The target is bacterial integration host factor subunit beta.

Target sequence: MTKRDLVVRIADETDLTQKQVYGVVQKTLDYIIEALEQGENVEFRNFGVFEVRERKQRIGRNPNQPENVVTIPPRKVVKFKPGRIMRRNITGG

Starting antibody Fv, with its heavy chain (HC) and light chain (LC) each numbered sequentially: VH: EVQLVESGGGLIQPGGSLRLSCSASEFNFGDYSLTWVRQAPGKGLEWVSIITKYGNYDYADSVKGRFSISRDDSRNTLYLQMNSLRAEDTAVYYCARELDDDEDVVGDNDLDIWGQGTMVTVSS VL: QSALTQPPSASGSPGQSVTISCTGTRSDVGIGFLVSWYQQHPGKAPKLIISEDDKRASGVPARFSGSKSGNRASLTVSGLQTEDEADYYCSSDDMFGYGGVFGTGTKVTVL

Backbone model:
Amino acid sequence: MTKRDLVVRIADETDLTQKQVYGVVQKTLDYIIEALEQGENVEFRNFGVFEVRERKQRIGRNPNQPENVVTIPPRKVVKFKPGRIMRRNITGG
Amino acid sequence: EVQLVESGGGLIQPGGSLRLSCSASEFNFGDYSLTWVRQAPGKGLEWVSIITKYGNYDYADSVKGRFSISRDDSRNTLYLQMNSLRAEDTAVYYCARELDDDEDVVGDNDLDIWGQGTMVTVSS
Amino acid sequence: QSALTQPPSASGSPGQSVTISCTGTRSDVGIGFLVSWYQQHPGKAPKLIISEDDKRASGVPARFSGSKSGNRASLTVSGLQTEDEADYYCSSDDMFGYGGVFGTGTKVTVL
């Protein structure tokens, strides 16, 4: 399923044009990204949470030159935790 | 035993203020979203306010602008500041916690542990 | 804040079944929302008995069962016992909220 698929379907099911739906969908995604970039978690009750987490410093090695150790610095990552509805529907729970 | 205990209820005149507290034992508040629910005498349950583990909060329309929820996770304590109290705020106030998250799933929405409540009476 | 509508009362004799309905006024009760049920004995705090439409909470007897179809959820108490006499509330999530909505409540009487 793509963004285009959502836009077409939502426009079909509402009184909105595809252009209007695209604008809403795109702004929704842009604001989610913006919040996560600022280090804010994005909490959508009954859908799920986008959590900003810090991935710990790691030690990397080149397989071709294993004696060369590289420090991989800590970085922020995003983990999505599904809500109960999504979990139930996916796991059959 | 996992418990929630409310305190701070009492008799107050209209226009007055009270602060309710809710203390937890044997679990860490920081892992849970916490809720206030009230019940007027002889009436049903009414959701009042929530503060999520992520720091978001909300209020029922009937109390918005008058009540303020806060939490101090270092003291395992939830607060409800109630200002400009009215007769219709008379109720038993319950503190409750939402179901625990696990590593992969948010456990929001259901209130698995409730306190025994504290009575607030707003009367002349 | 929207209400979930329940019948004000229901009754049955010991050993019979009682079914309580919970009907939402919002279009999304049946899609994307889960319904929970709480039992409250007089003078006591509510207790969660059903979560996620049909899952019994820990320690809840099998005679309690939940279901949902469309915007209507149901709690059935089969094999009714005297200790089942209580108030019962359904609950679901607010449309925009971080909190919930409670049903109007149903008093179950065991005859």

Every structure and binding effect described here is computed, not measured.

Is HC I50F + V105R a gain-of-affinity pair?

No, it reduces predicted affinity. In the starting design, HC Ile50 only grazes target Arg45, and HC Val105 rests against target Arg87. The candidate cannot be placed reliably on the target, so its contacts are unknown. An arginine beside Arg87 could be repelled, though the bulkier phenylalanine may also matter. The starting design remains the incumbent.

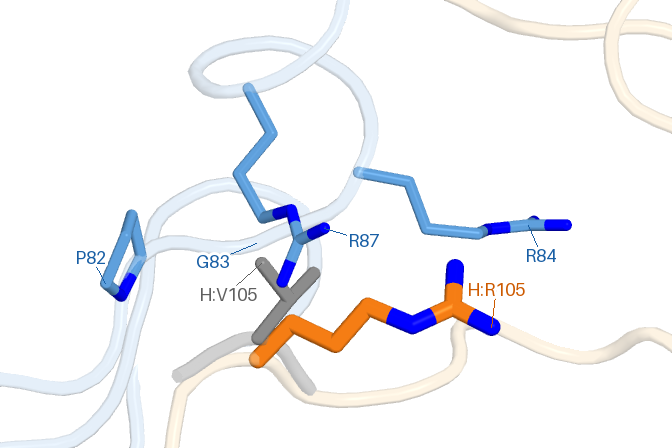
HC V105R with target Pro82, Gly83, Arg84 and Arg87, showing the old side chain in gray, the new in orange and the target residues in blue. Only one of the repeated predictions is pictured each time, with dashes for its possible hydrogen bonds; a bond that most other predictions lack is treated as absent in the text.

What happens to binding when the antibody carries HC D108E + LC D93N?

Binding is predicted to improve. HC Asp108 forms a salt bridge with target Arg45. The longer glutamate gives that up, hydrogen-bonds to the target backbone at Asn46 and Arg84, and lies against Arg84. LC Asn93 still touches Asn46 but lacks the aspartate's hydrogen bond. Elsewhere, HC Asp102 gains a salt bridge to target Arg87. Glutamate's reach may help, although neither edit is tested alone. Both pass into the new incumbent.

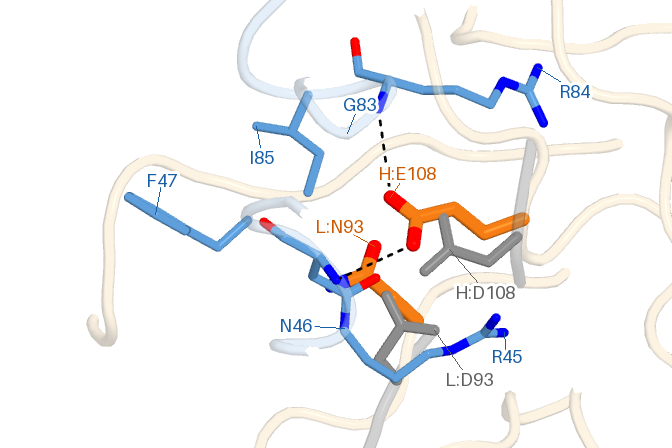
HC D108E + LC D93N with target residues including Arg45, Asn46 and Arg84.

If the incumbent acquires HC T52H + N109F, which way does binding move?

Sharply downward, by prediction. HC His52 preserves threonine's hydrogen bond to target Glu43. HC Asn109, however, hydrogen-bonds to target Arg45 and Asn46, whereas phenylalanine has no polar side-chain group and merely brushes Arg45. Losing those bonds plausibly contributes, and neither edit is kept.

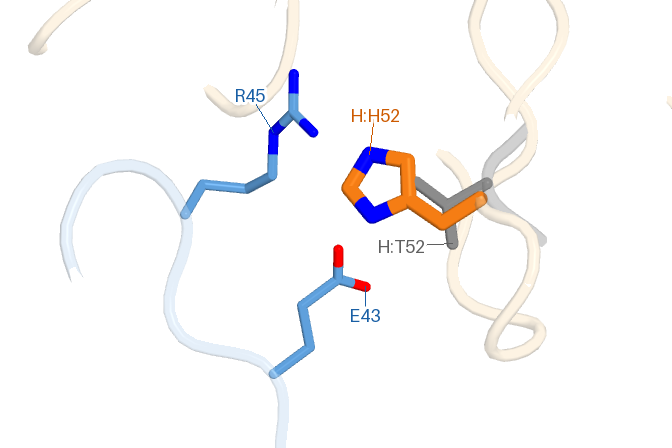
HC T52H beside target Glu43 and Arg45.

Could HC E98D + D110K boost binding to the target?

No, modelled binding falls steeply, and the incumbent stays. Both original CDR-H3 residues form salt bridges, HC Glu98 with target Arg45 and HC Asp110 with target Arg84. The edits shorten one acid and reverse the other's charge. Repulsion between lysine and Arg84 is a reasonable suspicion, but there is no dependable structure of this candidate to check.

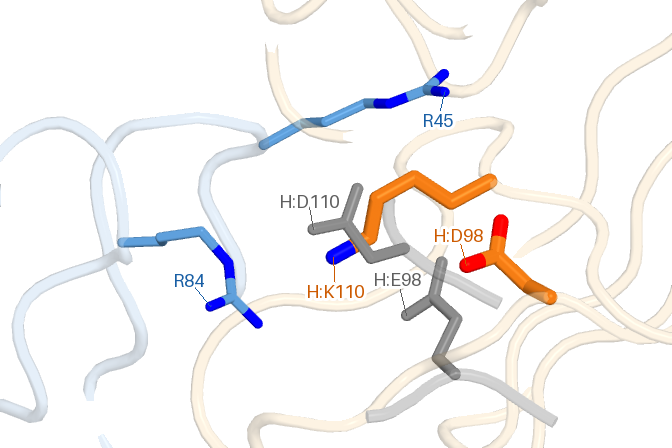
HC E98D + D110K with target Arg45 and Arg84.

Does HC S33P + V105I bring a gain in affinity?

No, computed affinity drops. HC position 33, in CDR-H1, hardly reaches target Arg45 as either serine or proline. HC Val105 sits against target Arg84 and Arg87, while the larger isoleucine retains only Arg87. HC Asp101 also loses its salt bridge to target Lys81, suggesting that CDR-H3 settles differently. The candidate is set aside.

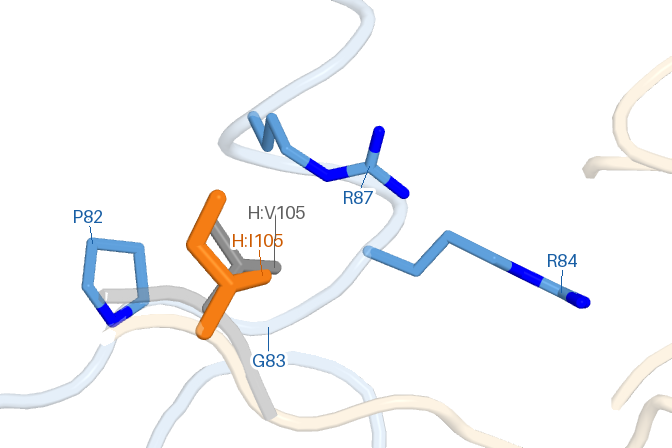
HC V105I near target Pro82, Gly83, Arg84 and Arg87.

How does binding respond when the antibody carries HC Y54F + LC L34F?

It is expected to deteriorate. HC Tyr54 lies across target Asn41, Glu43, Val49 and Glu51, hydrogen-bonding to the last. Phenylalanine lacks the hydroxyl and loses contact with Glu51. LC Phe34 touches target Arg84, Ile85 and Arg88, just as leucine does. The missing hydroxyl may be responsible, but the bridge from HC Asp101 to target Lys81 also disappears. The incumbent stands.

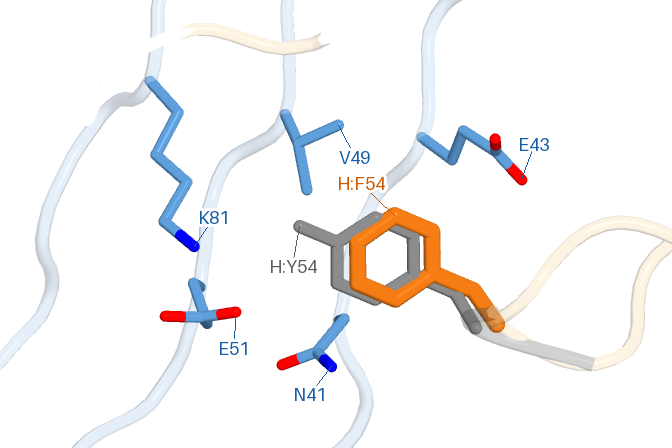
HC Y54F with target Asn41, Glu43, Val49, Glu51 and Lys81.

Suppose the incumbent takes on HC E98D + LC N93S: where does binding go?

Downward, the prediction says. HC Asp98 keeps glutamate's salt bridge to target Arg45, and LC Ser93 hydrogen-bonds to target Asn46, which asparagine simply rests against. Apart from HC Asp101 losing some contact with target Lys81, little is given up, so the contacts do not readily explain the decline. Both edits are dropped.

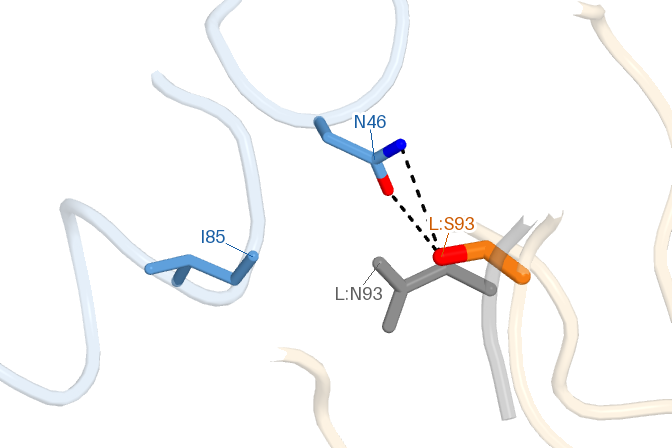
LC N93S beside target Asn46 and Ile85.

Could HC N56S + E98R strengthen the antibody's hold?

No, predicted binding is far weaker. In the incumbent, HC Asn56 hydrogen-bonds to target Glu43 and HC Glu98 pairs with target Arg45. Serine may be too short for the first role, and arginine would set one positive charge against another. Both ideas are inferences, since the candidate's binding geometry is uncertain. Nothing carries forward.

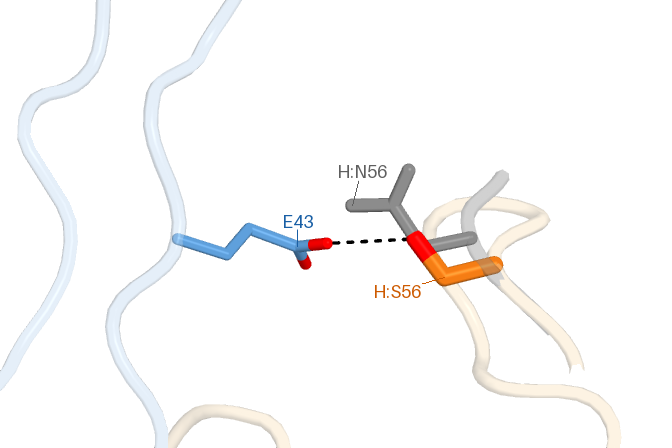
HC N56S with target Glu43.

Is HC E103P + LC G100H an affinity-raising combination?

Yes, modelled affinity improves. HC Glu103 only skims target Lys79 and Lys81, whereas the proline's backbone accepts a hydrogen bond from Lys81. LC position 100 has no lasting target contact before or after, yet nearby LC Asn93 and Gly97 gain hydrogen bonds to target Asn46 and Arg45, respectively. HC Asp101 loses its bridge to Lys81.

Adding proline and replacing glycine both restrict backbone freedom, so either edit might favor a better-fitting loop. This candidate becomes the incumbent.

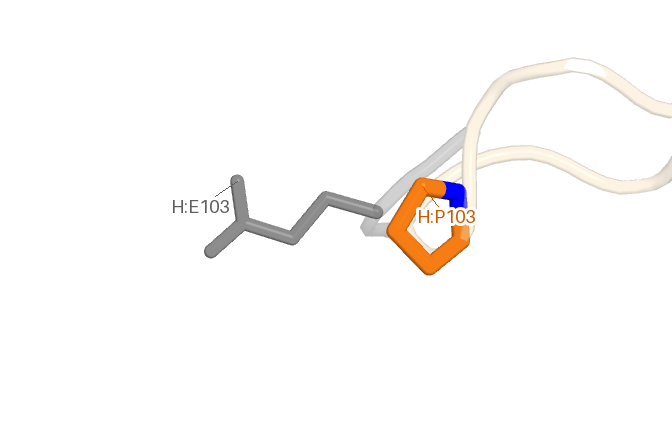
HC E103P, with no target residue near enough to be drawn.

What becomes of binding with HC E108D + LC Y98F?

It weakens in the prediction. Returning HC Glu108 to aspartate removes its hydrogen bonds with target Asn46 and Arg84, leaving contact with target Arg45. LC Phe98 keeps tyrosine's contact with Arg45, adds a backbone hydrogen bond to it, and touches target Glu43. The result fits a preference for the longer acid, without isolating it. The incumbent is retained.

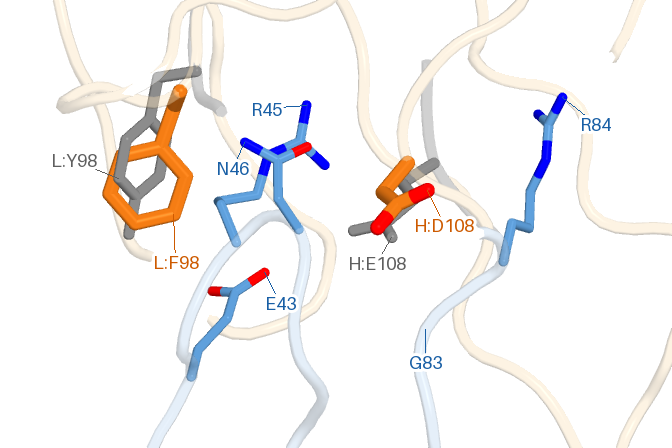
HC E108D + LC Y98F with target Glu43, Arg45, Asn46, Gly83 and Arg84.

Were the incumbent to acquire HC I50W + LC D54Y, which direction would binding take?

Downward, as computed. HC Trp50 presses against target Arg45, which isoleucine scarcely reaches, but LC Gly97 and Tyr98 lose their contacts with that arginine. In CDR-L2, LC Tyr54 exchanges aspartate's salt bridge to target Arg88 for a hydrogen bond and surface contact. Crowding or the lost charge pairing could outweigh the gains, and neither edit is adopted.

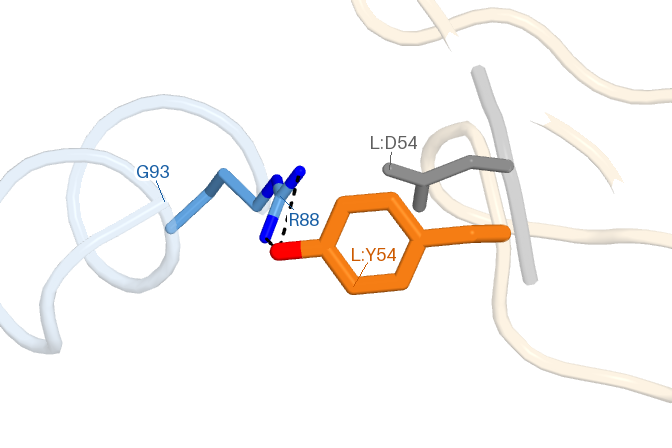
LC D54Y near target Arg88 and Gly93.

Might HC D104N + D110F tighten binding?

No, binding is expected to stay about level. HC position 104 remains at the fringe, near target Lys81 and Pro82. HC Phe110 still lies against target Arg84 but cannot form aspartate's salt bridge. Meanwhile, Arg84 gains a bridge from HC Asp101 and a backbone hydrogen bond from HC Leu99, which may compensate. With no clear advantage, the incumbent stays.

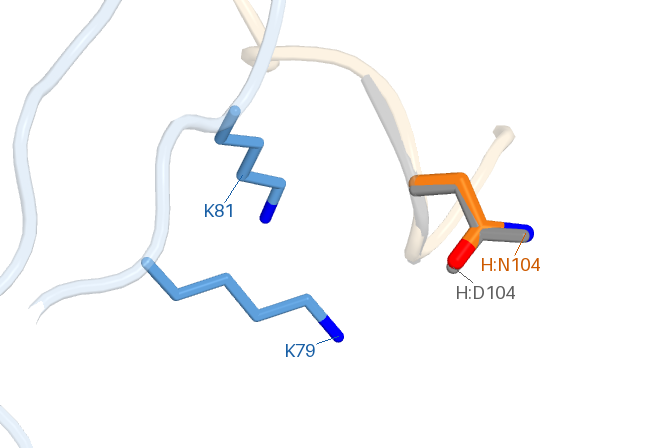
HC D104N with target Lys79 and Lys81.

Does affinity gain from LC S51T + Y98W?

No, predicted affinity declines. In the framework, LC Thr51 hydrogen-bonds to target Arg84, which serine only grazes. LC Trp98 retains tyrosine's contact with target Arg45, adding a backbone hydrogen bond there and contact with target Glu43. Against that, HC Thr52 loses contact with Arg45, and LC Ile31 with target Ile85. These trades offer no clear explanation, and the candidate is discarded.

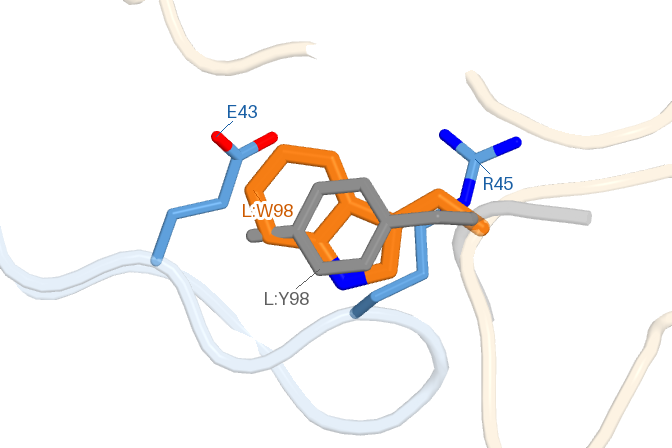
LC Y98W beside target Glu43 and Arg45.

What happens to binding when the antibody bears HC S33N + LC E52I?

Computed binding deteriorates. HC Asn33, like serine, stays marginal to the interface. LC Glu52 forms salt bridges with target Arg84, Arg87 and Arg88, while isoleucine only leans on target Arg88 and Gly93. Removing an acid from this positive cluster is the likelier cause, though the edits are not separated. The incumbent is unchanged.

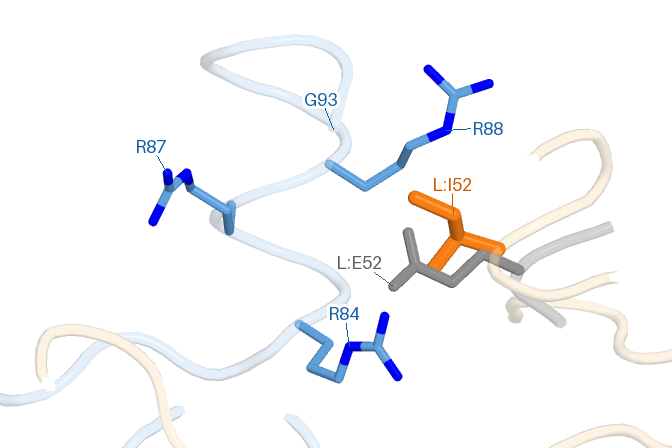
LC E52I with target Arg84, Arg87, Arg88 and Gly93.

If HC T52N + LC I31M enters the incumbent, which way does binding shift?

Far downward, according to the prediction. HC Asn52 keeps the hydrogen bond to target Glu43 but loses threonine's close fit against that residue and target Arg45. LC Ile31 nestles against target Ile85 and Asn89, whereas methionine finds no stable contact. The bridge from HC Glu98 to Arg45 also goes. The branched originals may fit these surfaces better, and both are retained.

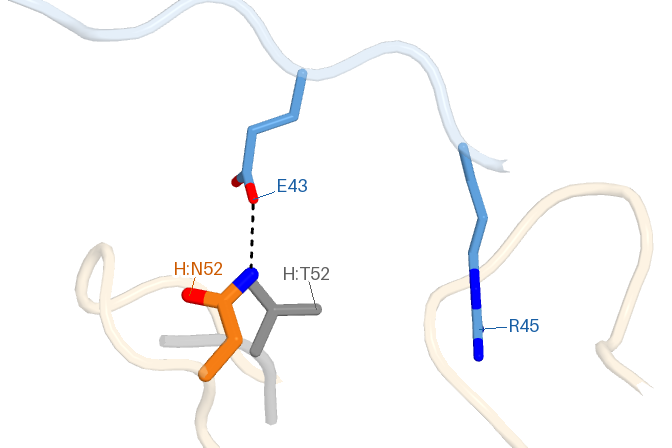
HC T52N near target Glu43 and Arg45.

Which design comes out best overall?

It carries HC E103P + HC D108E + LC D93N + LC G100H. It is predicted to bind far better than the starting design, with moderate confidence in the modelled interface.

Its sequence: VH: EVQLVESGGGLIQPGGSLRLSCSASEFNFGDYSLTWVRQAPGKGLEWVSIITKYGNYDYADSVKGRFSISRDDSRNTLYLQMNSLRAEDTAVYYCARELDDDPDVVGENDLDIWGQGTMVTVSS VL: QSALTQPPSASGSPGQSVTISCTGTRSDVGIGFLVSWYQQHPGKAPKLIISEDDKRASGVPARFSGSKSGNRASLTVSGLQTEDEADYYCSSNDMFGYGHVFGTGTKVTVL

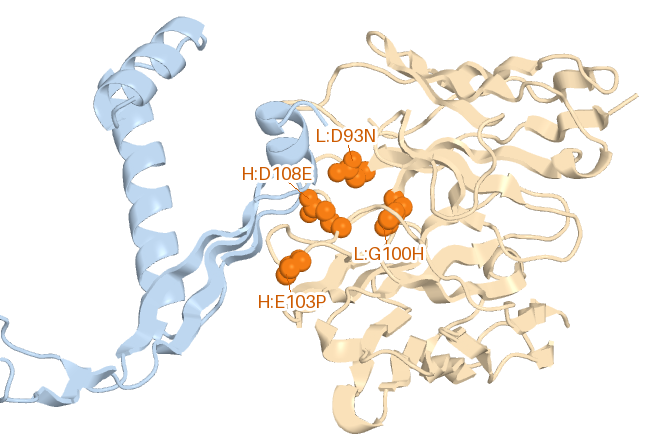
The whole final complex, with the target in pale blue, the antibody in pale orange and side chains that differ from the start as orange spheres.

What does this target want from a binder?

The predictions favor acids facing the target's arginines: HC Glu98 at Arg45, HC Asp102 at Arg87, and LC Glu52, Asp53 and Asp54 around the cluster of Arg84, Arg87 and Arg88. HC Asp110 also pairs with Arg84, though it may be replaceable when another acid steps in.

They also favor well-placed hydrogen bonds, from HC Glu108 to the target backbone, HC Thr52 and Asn56 to target Glu43, HC Tyr54 to target Glu51, and LC Asn93 to target Asn46. Branched hydrophobic residues supply close packing at HC Val105 and Val106 and LC Ile31 and Leu34, while HC Pro103 with LC His100 may help shape the loops.

Because the edits come in pairs, single-position lessons remain inferences. Within that limit, the predictions disfavor positive charges near the target's arginines, nonpolar replacements for HC Asn109 or LC Glu52, and extra aromatic bulk around target Arg45.